Nanobody substitutions against the Pseudomonas regulator GrlR

The target is GrlR, a negative regulator of type III secretion from an unclassified Pseudomonas, possibly represented by a single domain: MSTEKQTVSKIEQSHRGSGSSTITVVTDGHSEGFHANYFSGDRFYIHMEVNSVELRIQYGKRLSDGLNELPAGSFGLEYKSPAGADFDNVTGGTISVTVTGGTFKGELKNVTVTGSGGTATFYGKYDMTV

The starting binder is a 116-residue nanobody: EVQLVESGGGQVETGGSLRLSCQASGSTFSAYDLAWFRQRPGKEREFVATIWSSGSGKTYGSSVKGRFTISRDNAKSTVYLQMNSLKPEDTAVYYCYAVNRRRSSWGQGTQVTVSS

Folding the sequences together gives this model.
Amino acid sequence: MSTEKQTVSKIEQSHRGSGSSTITVVTDGHSEGFHANYFSGDRFYIHMEVNSVELRIQYGKRLSDGLNELPAGSFGLEYKSPAGADFDNVTGGTISVTVTGGTFKGELKNVTVTGSGGTATFYGKYDMTV
Amino acid sequence: EVQLVESGGGQVETGGSLRLSCQASGSTFSAYDLAWFRQRPGKEREFVATIWSSGSGKTYGSSVKGRFTISRDNAKSTVYLQMNSLKPEDTAVYYCYAVNRRRSSWGQGTQVTVSS
């Protein structure tokens, strides 16, 4: 194993954050707001949820300080809709995330994701501080 | 909480195949999203593939789609990466990554070397 980078094999402890989201999700021609009230994450992922609705993103790299641009094919996203459908195969769009200290400000730019419920399109912003 | 150990790395010629395994212990495996990342020489760690805890969805990095396959066996607490049609550019340390609602964990990595 390459030891000098990622010398940490330890489990990262608490990832709980606080924040807000104003993300629009379009499915079957219907538009809904996703306003999460639970946040957890670090430089590799963010988990957002409200009630039974979940939006989880794996960034596909360790986010650097400052602006990170993540095109489709470089990150993963899973969305569990209010109707219980899963969307988990990213097919298009971009996520940008600006990291400042413990604050992560993200934007989903026409992210398209397919799954059992068809196609969902995401745009909007989230903000999380850990 | 969850501990991850990769295996199956080694040296292989261009065009060859390898299967990586990542054995998990210490927590409920089925609750985790599982992923493979790799770090090529001189590069940052990059996404290879993810299989979500729901079990149905898989996502691949564009450079490996069509050549690599991720799978999981919850009964054996193991995630796999089947790597076919290997190229010198696939030479990297491959890391297993697990994440759930509260936690994330990394394995120690396994070296894959693809010779010309």

The site is mostly a surface of strands, edged by loops. The binder's CDR2 lies over target Arg56, Gln58 and Gly76 to Glu78, reaching Asp88, while Asp33 of CDR1 pairs with Arg56. CDR3 meets target Tyr38, Ser40, Asp42, Tyr45, His47 and Glu49, and binder Tyr97 and Trp106 rest on target Phe44. Numbering is sequential along each chain, with no antibody scheme applied. All structures and binding effects here are predictions rather than measurements.

The first candidate, Trp52Phe in CDR2, is predicted to be favorable for binding. The smaller ring keeps the packing on target Gln58, Gly76, Leu77 and Glu78 but lets go of Arg56, and binder Phe47 loses a backbone hydrogen bond to target Gly60. These losses do not explain the gain, though phenyl may simply fit more comfortably than indole. This becomes the running best.

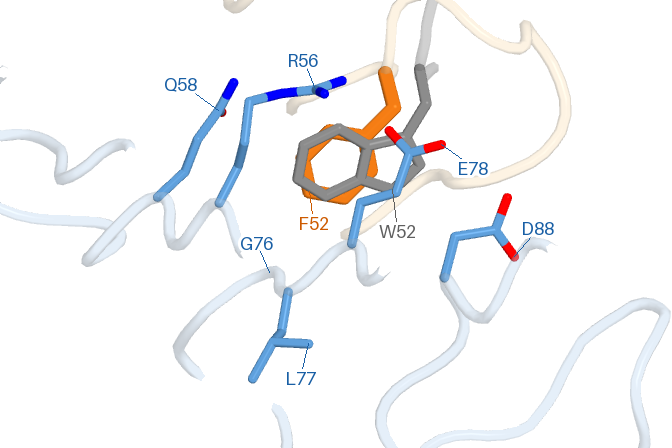
Trp52Phe beside target Arg56, Gln58 and Gly76 to Glu78, with the old side chain gray, the new one orange and target residues blue. Dashes in these pictures mark polar contacts in a single prediction; only those that persist from model to model count as bonds in the text.

Two changes are made together, Phe52Asn/Arg101Met, and the predicted outcome is a steep decline, with no reliable placement of the binder. Asparagine removes the aromatic face from CDR2. In CDR3, methionine cannot reproduce the salt bridge to target Glu49 made by Arg101, which also lies against Tyr38 and His47. Either loss could be responsible.

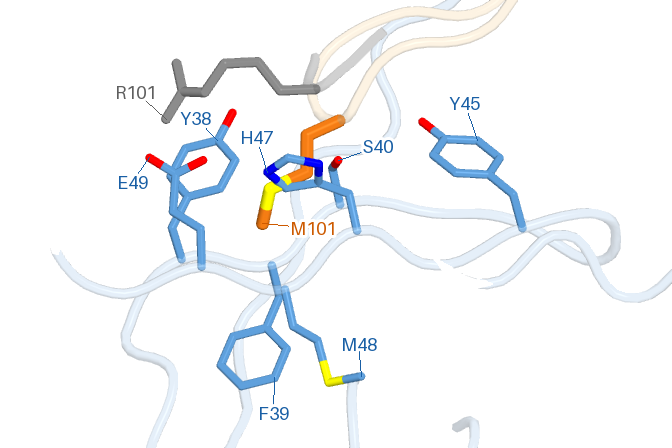
Arg101Met, overlaid on the earlier design's pose, near target Tyr38, His47 and Glu49.

Against the running best, Thr50Leu in CDR2 ranks about equally for predicted binding. Both side chains lie against target Gln58, so the extra hydrocarbon finds no new partner. Thr50 stays.

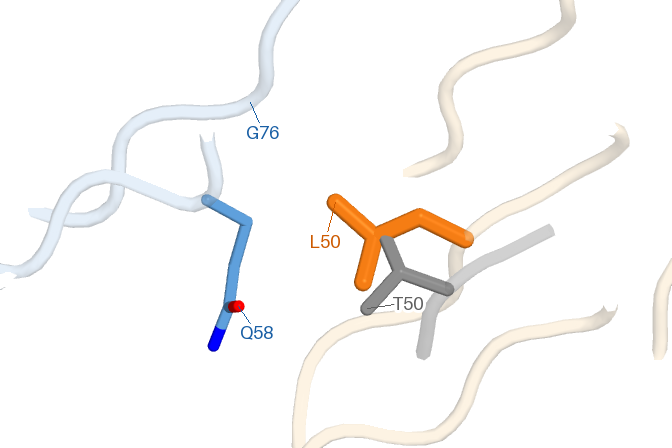
Thr50Leu with target Gln58 and Gly76.

Ser54Gly/Arg101Thr is predicted to be strongly unfavorable, and the binder cannot be placed with confidence. Glycine removes the CDR2 hydroxyl now bonded to target Asp88, and threonine has neither the reach nor the charge for Glu49. Both pairs that remove Arg101 fare badly, which suggests it matters, but neither isolates it.

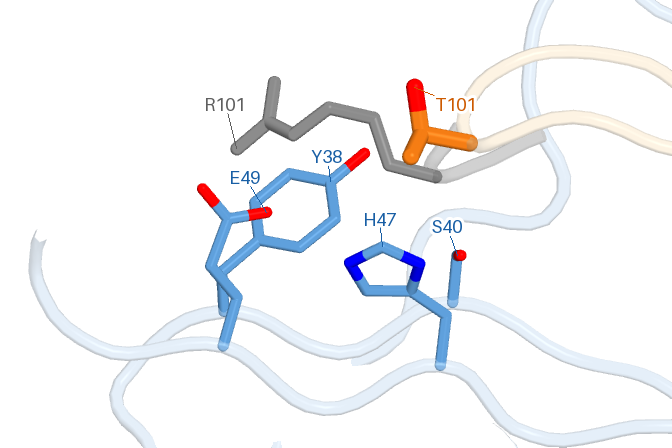
Arg101Thr with target Tyr38, Ser40, His47 and Glu49.

With Ser56Thr in CDR2, the computed outcome is essentially no change. Threonine preserves the hydrogen bond to target Asp88, and its methyl adds no evident contact. Ser56 is retained.

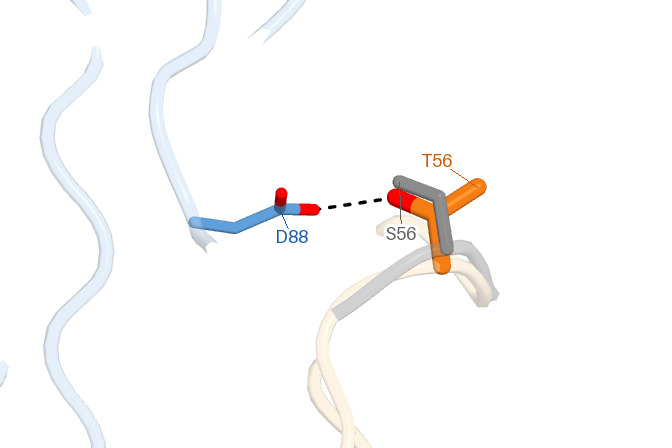
Ser56Thr next to target Asp88.

The CDR3 variant Arg103Gln ranks level with the running best in predicted binding. Arginine leans on target Glu12, whereas glutamine only grazes Ser14; nearby, binder Ser104 recovers a hydrogen bond to target Asp42 present at the start. The charge seems dispensable at this edge, and the substitution is not kept.

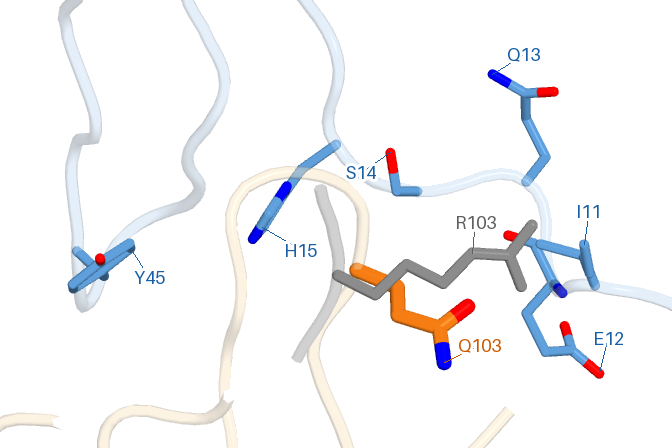
Arg103Gln beside the target loop from Glu12 to His15.

Ser53Arg in CDR2 is predicted to favor binding. Serine hydrogen-bonds to target Arg56; arginine instead lies along that side chain and reaches a hydrogen bond with Tyr45. Binder Ser104 again picks up target Asp42. Two positive charges end up close together, but arginines can stack, and neighboring acids such as target Glu78 may soften the repulsion. Arg53 joins Phe52 in the running best.

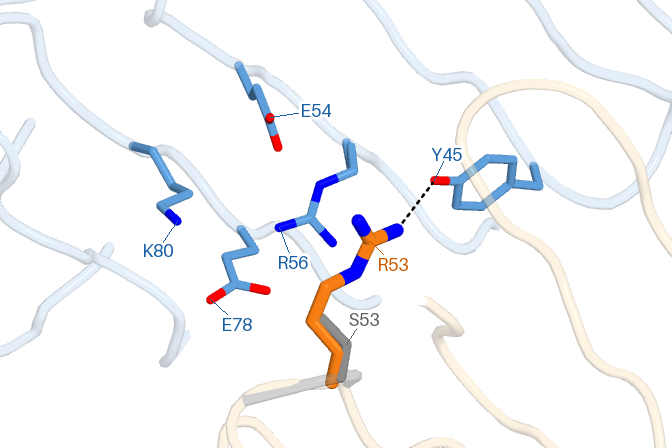
Ser53Arg among target Tyr45, Glu54, Arg56, Glu78 and Lys80.

Next door the binder receives Ser54Arg, and predicted binding declines. The serine's hydrogen bond to target Asp88 gives way to salt bridges with Glu78 and Asp86, while binder Thr50 and Asn100 gain hydrogen bonds to target Gln58 and Tyr45. However, this arginine also approaches target Arg56, with binder Arg53 already there. Crowded positive charge may outweigh the new bonds, and Ser54 stays.

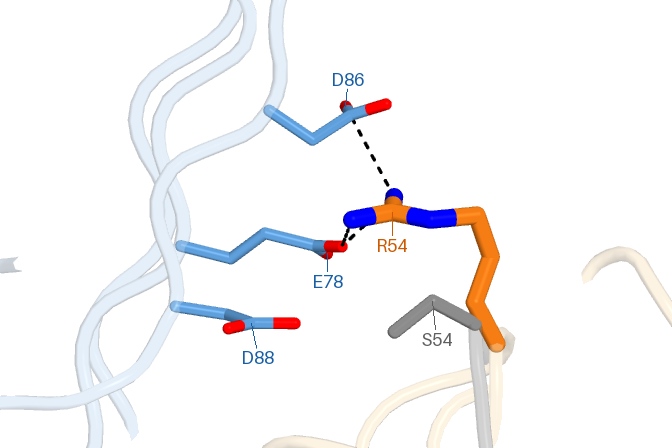
Ser54Arg with target Glu78, Asp86 and Asp88.

Ser56Thr, tried again with Arg53 present, ranks above the running best for predicted binding. Either hydroxyl bonds to target Asp88, so the contacts do not account for the difference. The branched side chain might steady the loop in this background. Thr56 is carried forward.

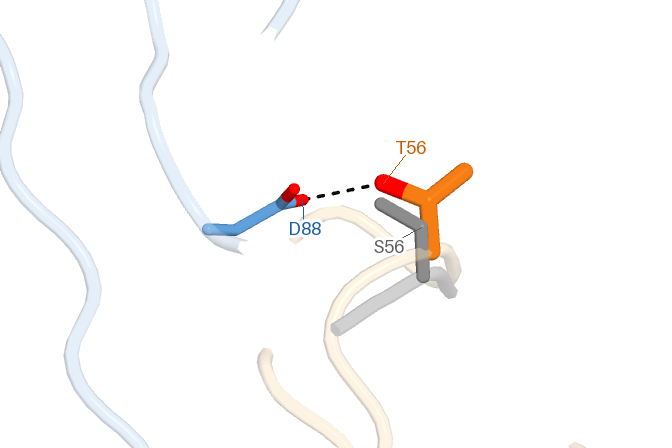
Ser56Thr and target Asp88.

Thr50Leu/Thr56Lys is favorable in the prediction. Leucine now spans target Gln58 and Gly76, and binder Thr59 settles against Ser74 and hydrogen-bonds to the Phe75 backbone. Lysine only brushes Asp88, which loses its hydrogen bonds from binder residues 54, 56 and 57. CDR2 seems to trade these exposed polar links for a closer fit around Ser74 to Gly76. Leu50 alone was neutral in an earlier background, so neither substitution can take the credit. Both enter the running best.

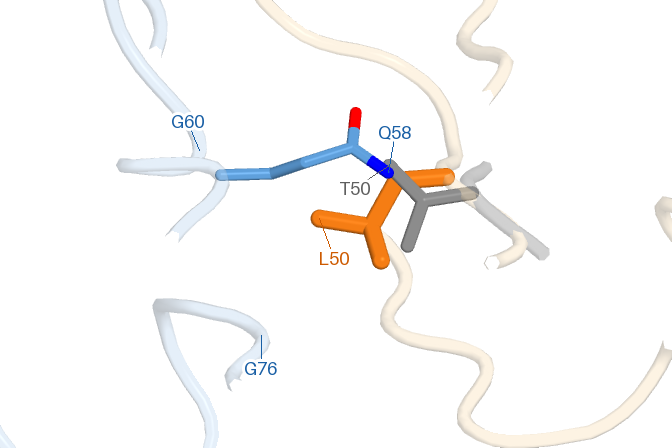
Thr50Leu with target Gln58, Gly60 and Gly76.

The next change is Gly57His in CDR2, and the modelled outcome is a large decline. Glycine hardly meets target Asp88, while histidine presses on Asp88 and Asn89 and hydrogen-bonds to the latter. Meanwhile binder Asp33 loses target Tyr45, and Leu50 loses Gly76. A bulky side chain here probably levers the loop away from more valuable contacts, so glycine remains.

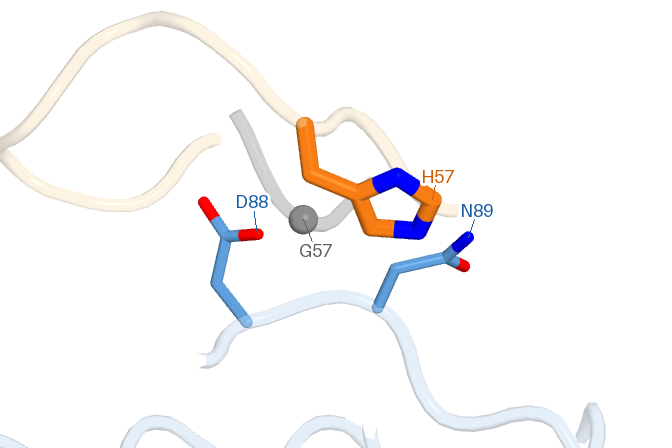
Gly57His against target Asp88 and Asn89.

Arg53Thr ranks far below the running best for predicted binding. Threonine bonds to target Glu78 but gives up Tyr45 and Arg56. Binder Asp33 switches from target Tyr45 to Gln58, and Leu50 leaves Gly76. New hydrogen bonds from binder Ser54 to target Asp88 and from Ser104 to His15 apparently cannot make up for arginine's reach. Arg53 stays.

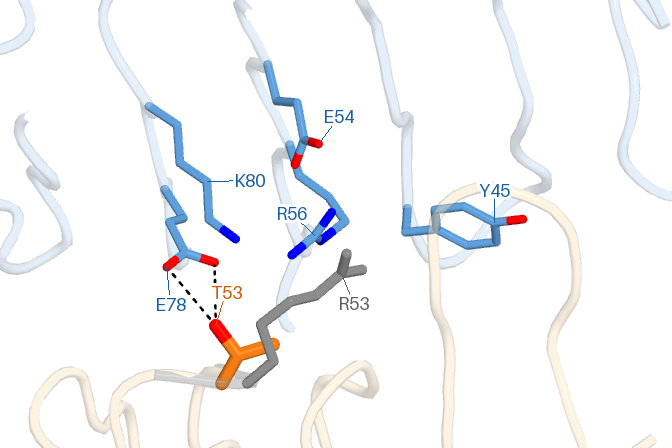
Arg53Thr among target Tyr45, Arg56 and Glu78.

Phe52Trp/Ser104His is expected to be strongly unfavorable. Tryptophan covers the same target residues as phenylalanine, which by now touches Arg56 too, and histidine in CDR3 keeps the bond to Asp42 while adding packing. The losses lie elsewhere: binder Ile51's backbone bond to target Gln58, Leu50's contact with Gly76 and Asp33's packing on Tyr45. An oversized indole would agree with the first candidate, but histidine may contribute. Neither is kept.

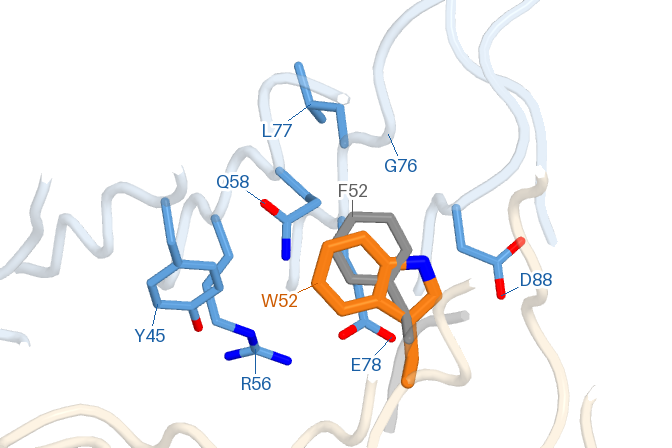
Phe52Trp with target Arg56, Gln58 and Gly76 to Glu78.

The binder is changed by Arg53Pro, and predicted binding falls sharply as the pose shifts. Proline rests on target Glu78, with no way to bond to Tyr45. Binder Asp33 again leaves Tyr45 and Leu50 leaves Gly76, despite new packing of Asp33 on target Arg56 and Phe52 on Asp88. The resemblance to threonine suggests that losing arginine matters beyond any backbone strain from proline.

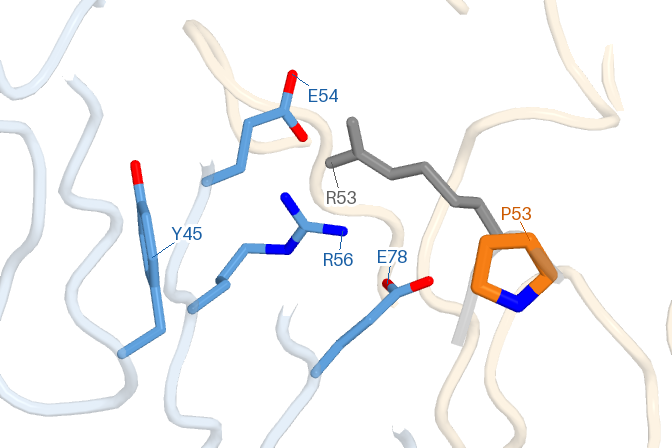
Arg53Pro near target Tyr45, Arg56 and Glu78.

Compared with the running best, Arg53Glu ranks far lower in predicted binding. Glutamate makes salt bridges with target Arg56 and Lys80, but also sits close to the like charges of Glu54 and Glu78. The pose moves, and the same Tyr45 and Gly76 contacts disappear. Complementing Arg56 seems a poor exchange in a patch holding acids as well as bases, and Arg53 is retained.

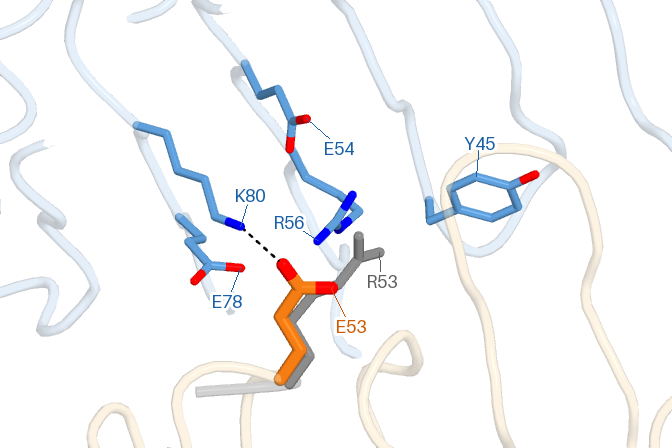
Arg53Glu among target Glu54, Arg56, Glu78 and Lys80.

Arg103Lys is predicted to be roughly neutral. Arginine now only skims target Glu12, Gln13 and Ser14, and lysine skims Ser14. As with glutamine, little seems to depend on this CDR3 side chain, and the running best is unchanged.

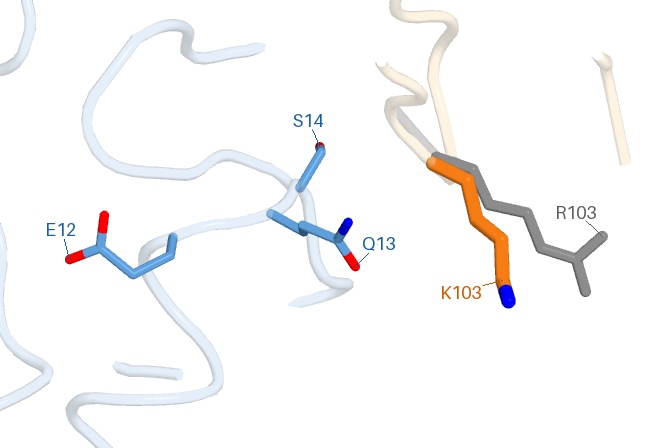
Arg103Lys beside target Glu12, Gln13 and Ser14.

The pair Phe52Leu/Thr59Pro brings a large decline in computed binding. Leucine makes only glancing contact with target Leu77, Glu78 and Asp88, in place of the ring's broad packing. Proline, also in CDR2, still touches Phe75 but loses Ser74 and the hydrogen bond to the Phe75 backbone. Binder Ile51 loses its bond to target Gln58, and Asp33 moves from Tyr45 to Gln58. Either substitution could unseat the loop, and both are dropped.

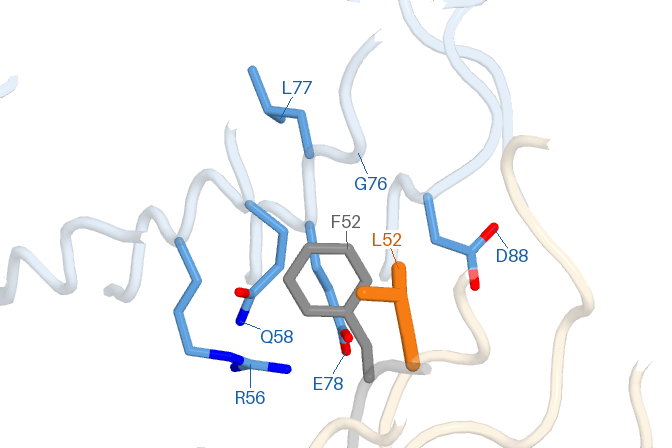
Phe52Leu with target Arg56, Gln58 and Gly76 to Glu78.

The best design overall carries Thr50Leu/Trp52Phe/Ser53Arg/Ser56Lys, reaching Lys56 by way of threonine. It ranks far above the start for predicted binding, with a confidently modelled interface.

Its sequence is: EVQLVESGGGQVETGGSLRLSCQASGSTFSAYDLAWFRQRPGKEREFVALIFRSGKGKTYGSSVKGRFTISRDNAKSTVYLQMNSLKPEDTAVYYCYAVNRRRSSWGQGTQVTVSS

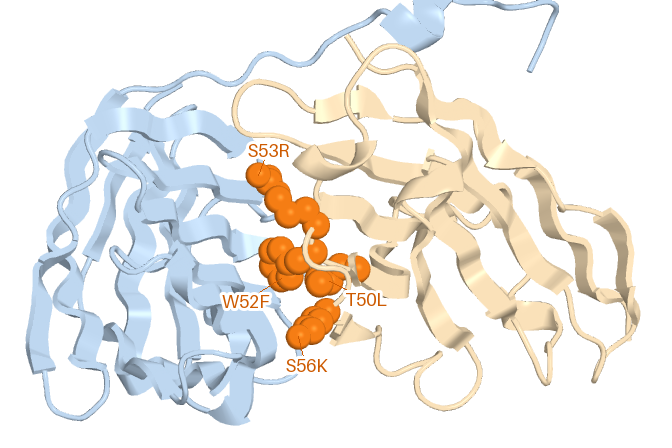
The final complex, target pale blue and binder pale orange, with side chains that differ from the start shown as orange spheres.

The predictions favor a CDR2 seated closely on the target's strands. Binder position 52 suits an aromatic ring over target Arg56, Gln58 and Gly76 to Glu78, with phenylalanine preferred to tryptophan. Position 53 favors arginine, long enough to lie on Arg56 and reach Tyr45. Around them, Leu50 covers target Gln58 and Gly76, the Ile51 backbone bonds to Gln58, and Thr59 offers a small polar side chain by Ser74 and Phe75. Binder Asp33 pairs with Arg56 and touches Tyr45, and its packing on Tyr45 disappears in every strongly disfavored variant of the final design.

On the CDR3 side, the favored designs keep Arg101 against target Tyr38, His47 and Glu49, Val99 on Tyr45, Ser104 near Asp42, and aromatic Tyr97 and Trp106 on Phe44, although none of these was varied alone. Binder position 103 accepts glutamine or lysine, and position 56 need not hydrogen-bond to target Asp88. The predictions argue against threonine, proline or glutamate at binder position 53, a second arginine at 54, and bulk in place of Gly57. Extra salt bridges or hydrogen bonds at the rim are not favored when they come at the cost of the central packing.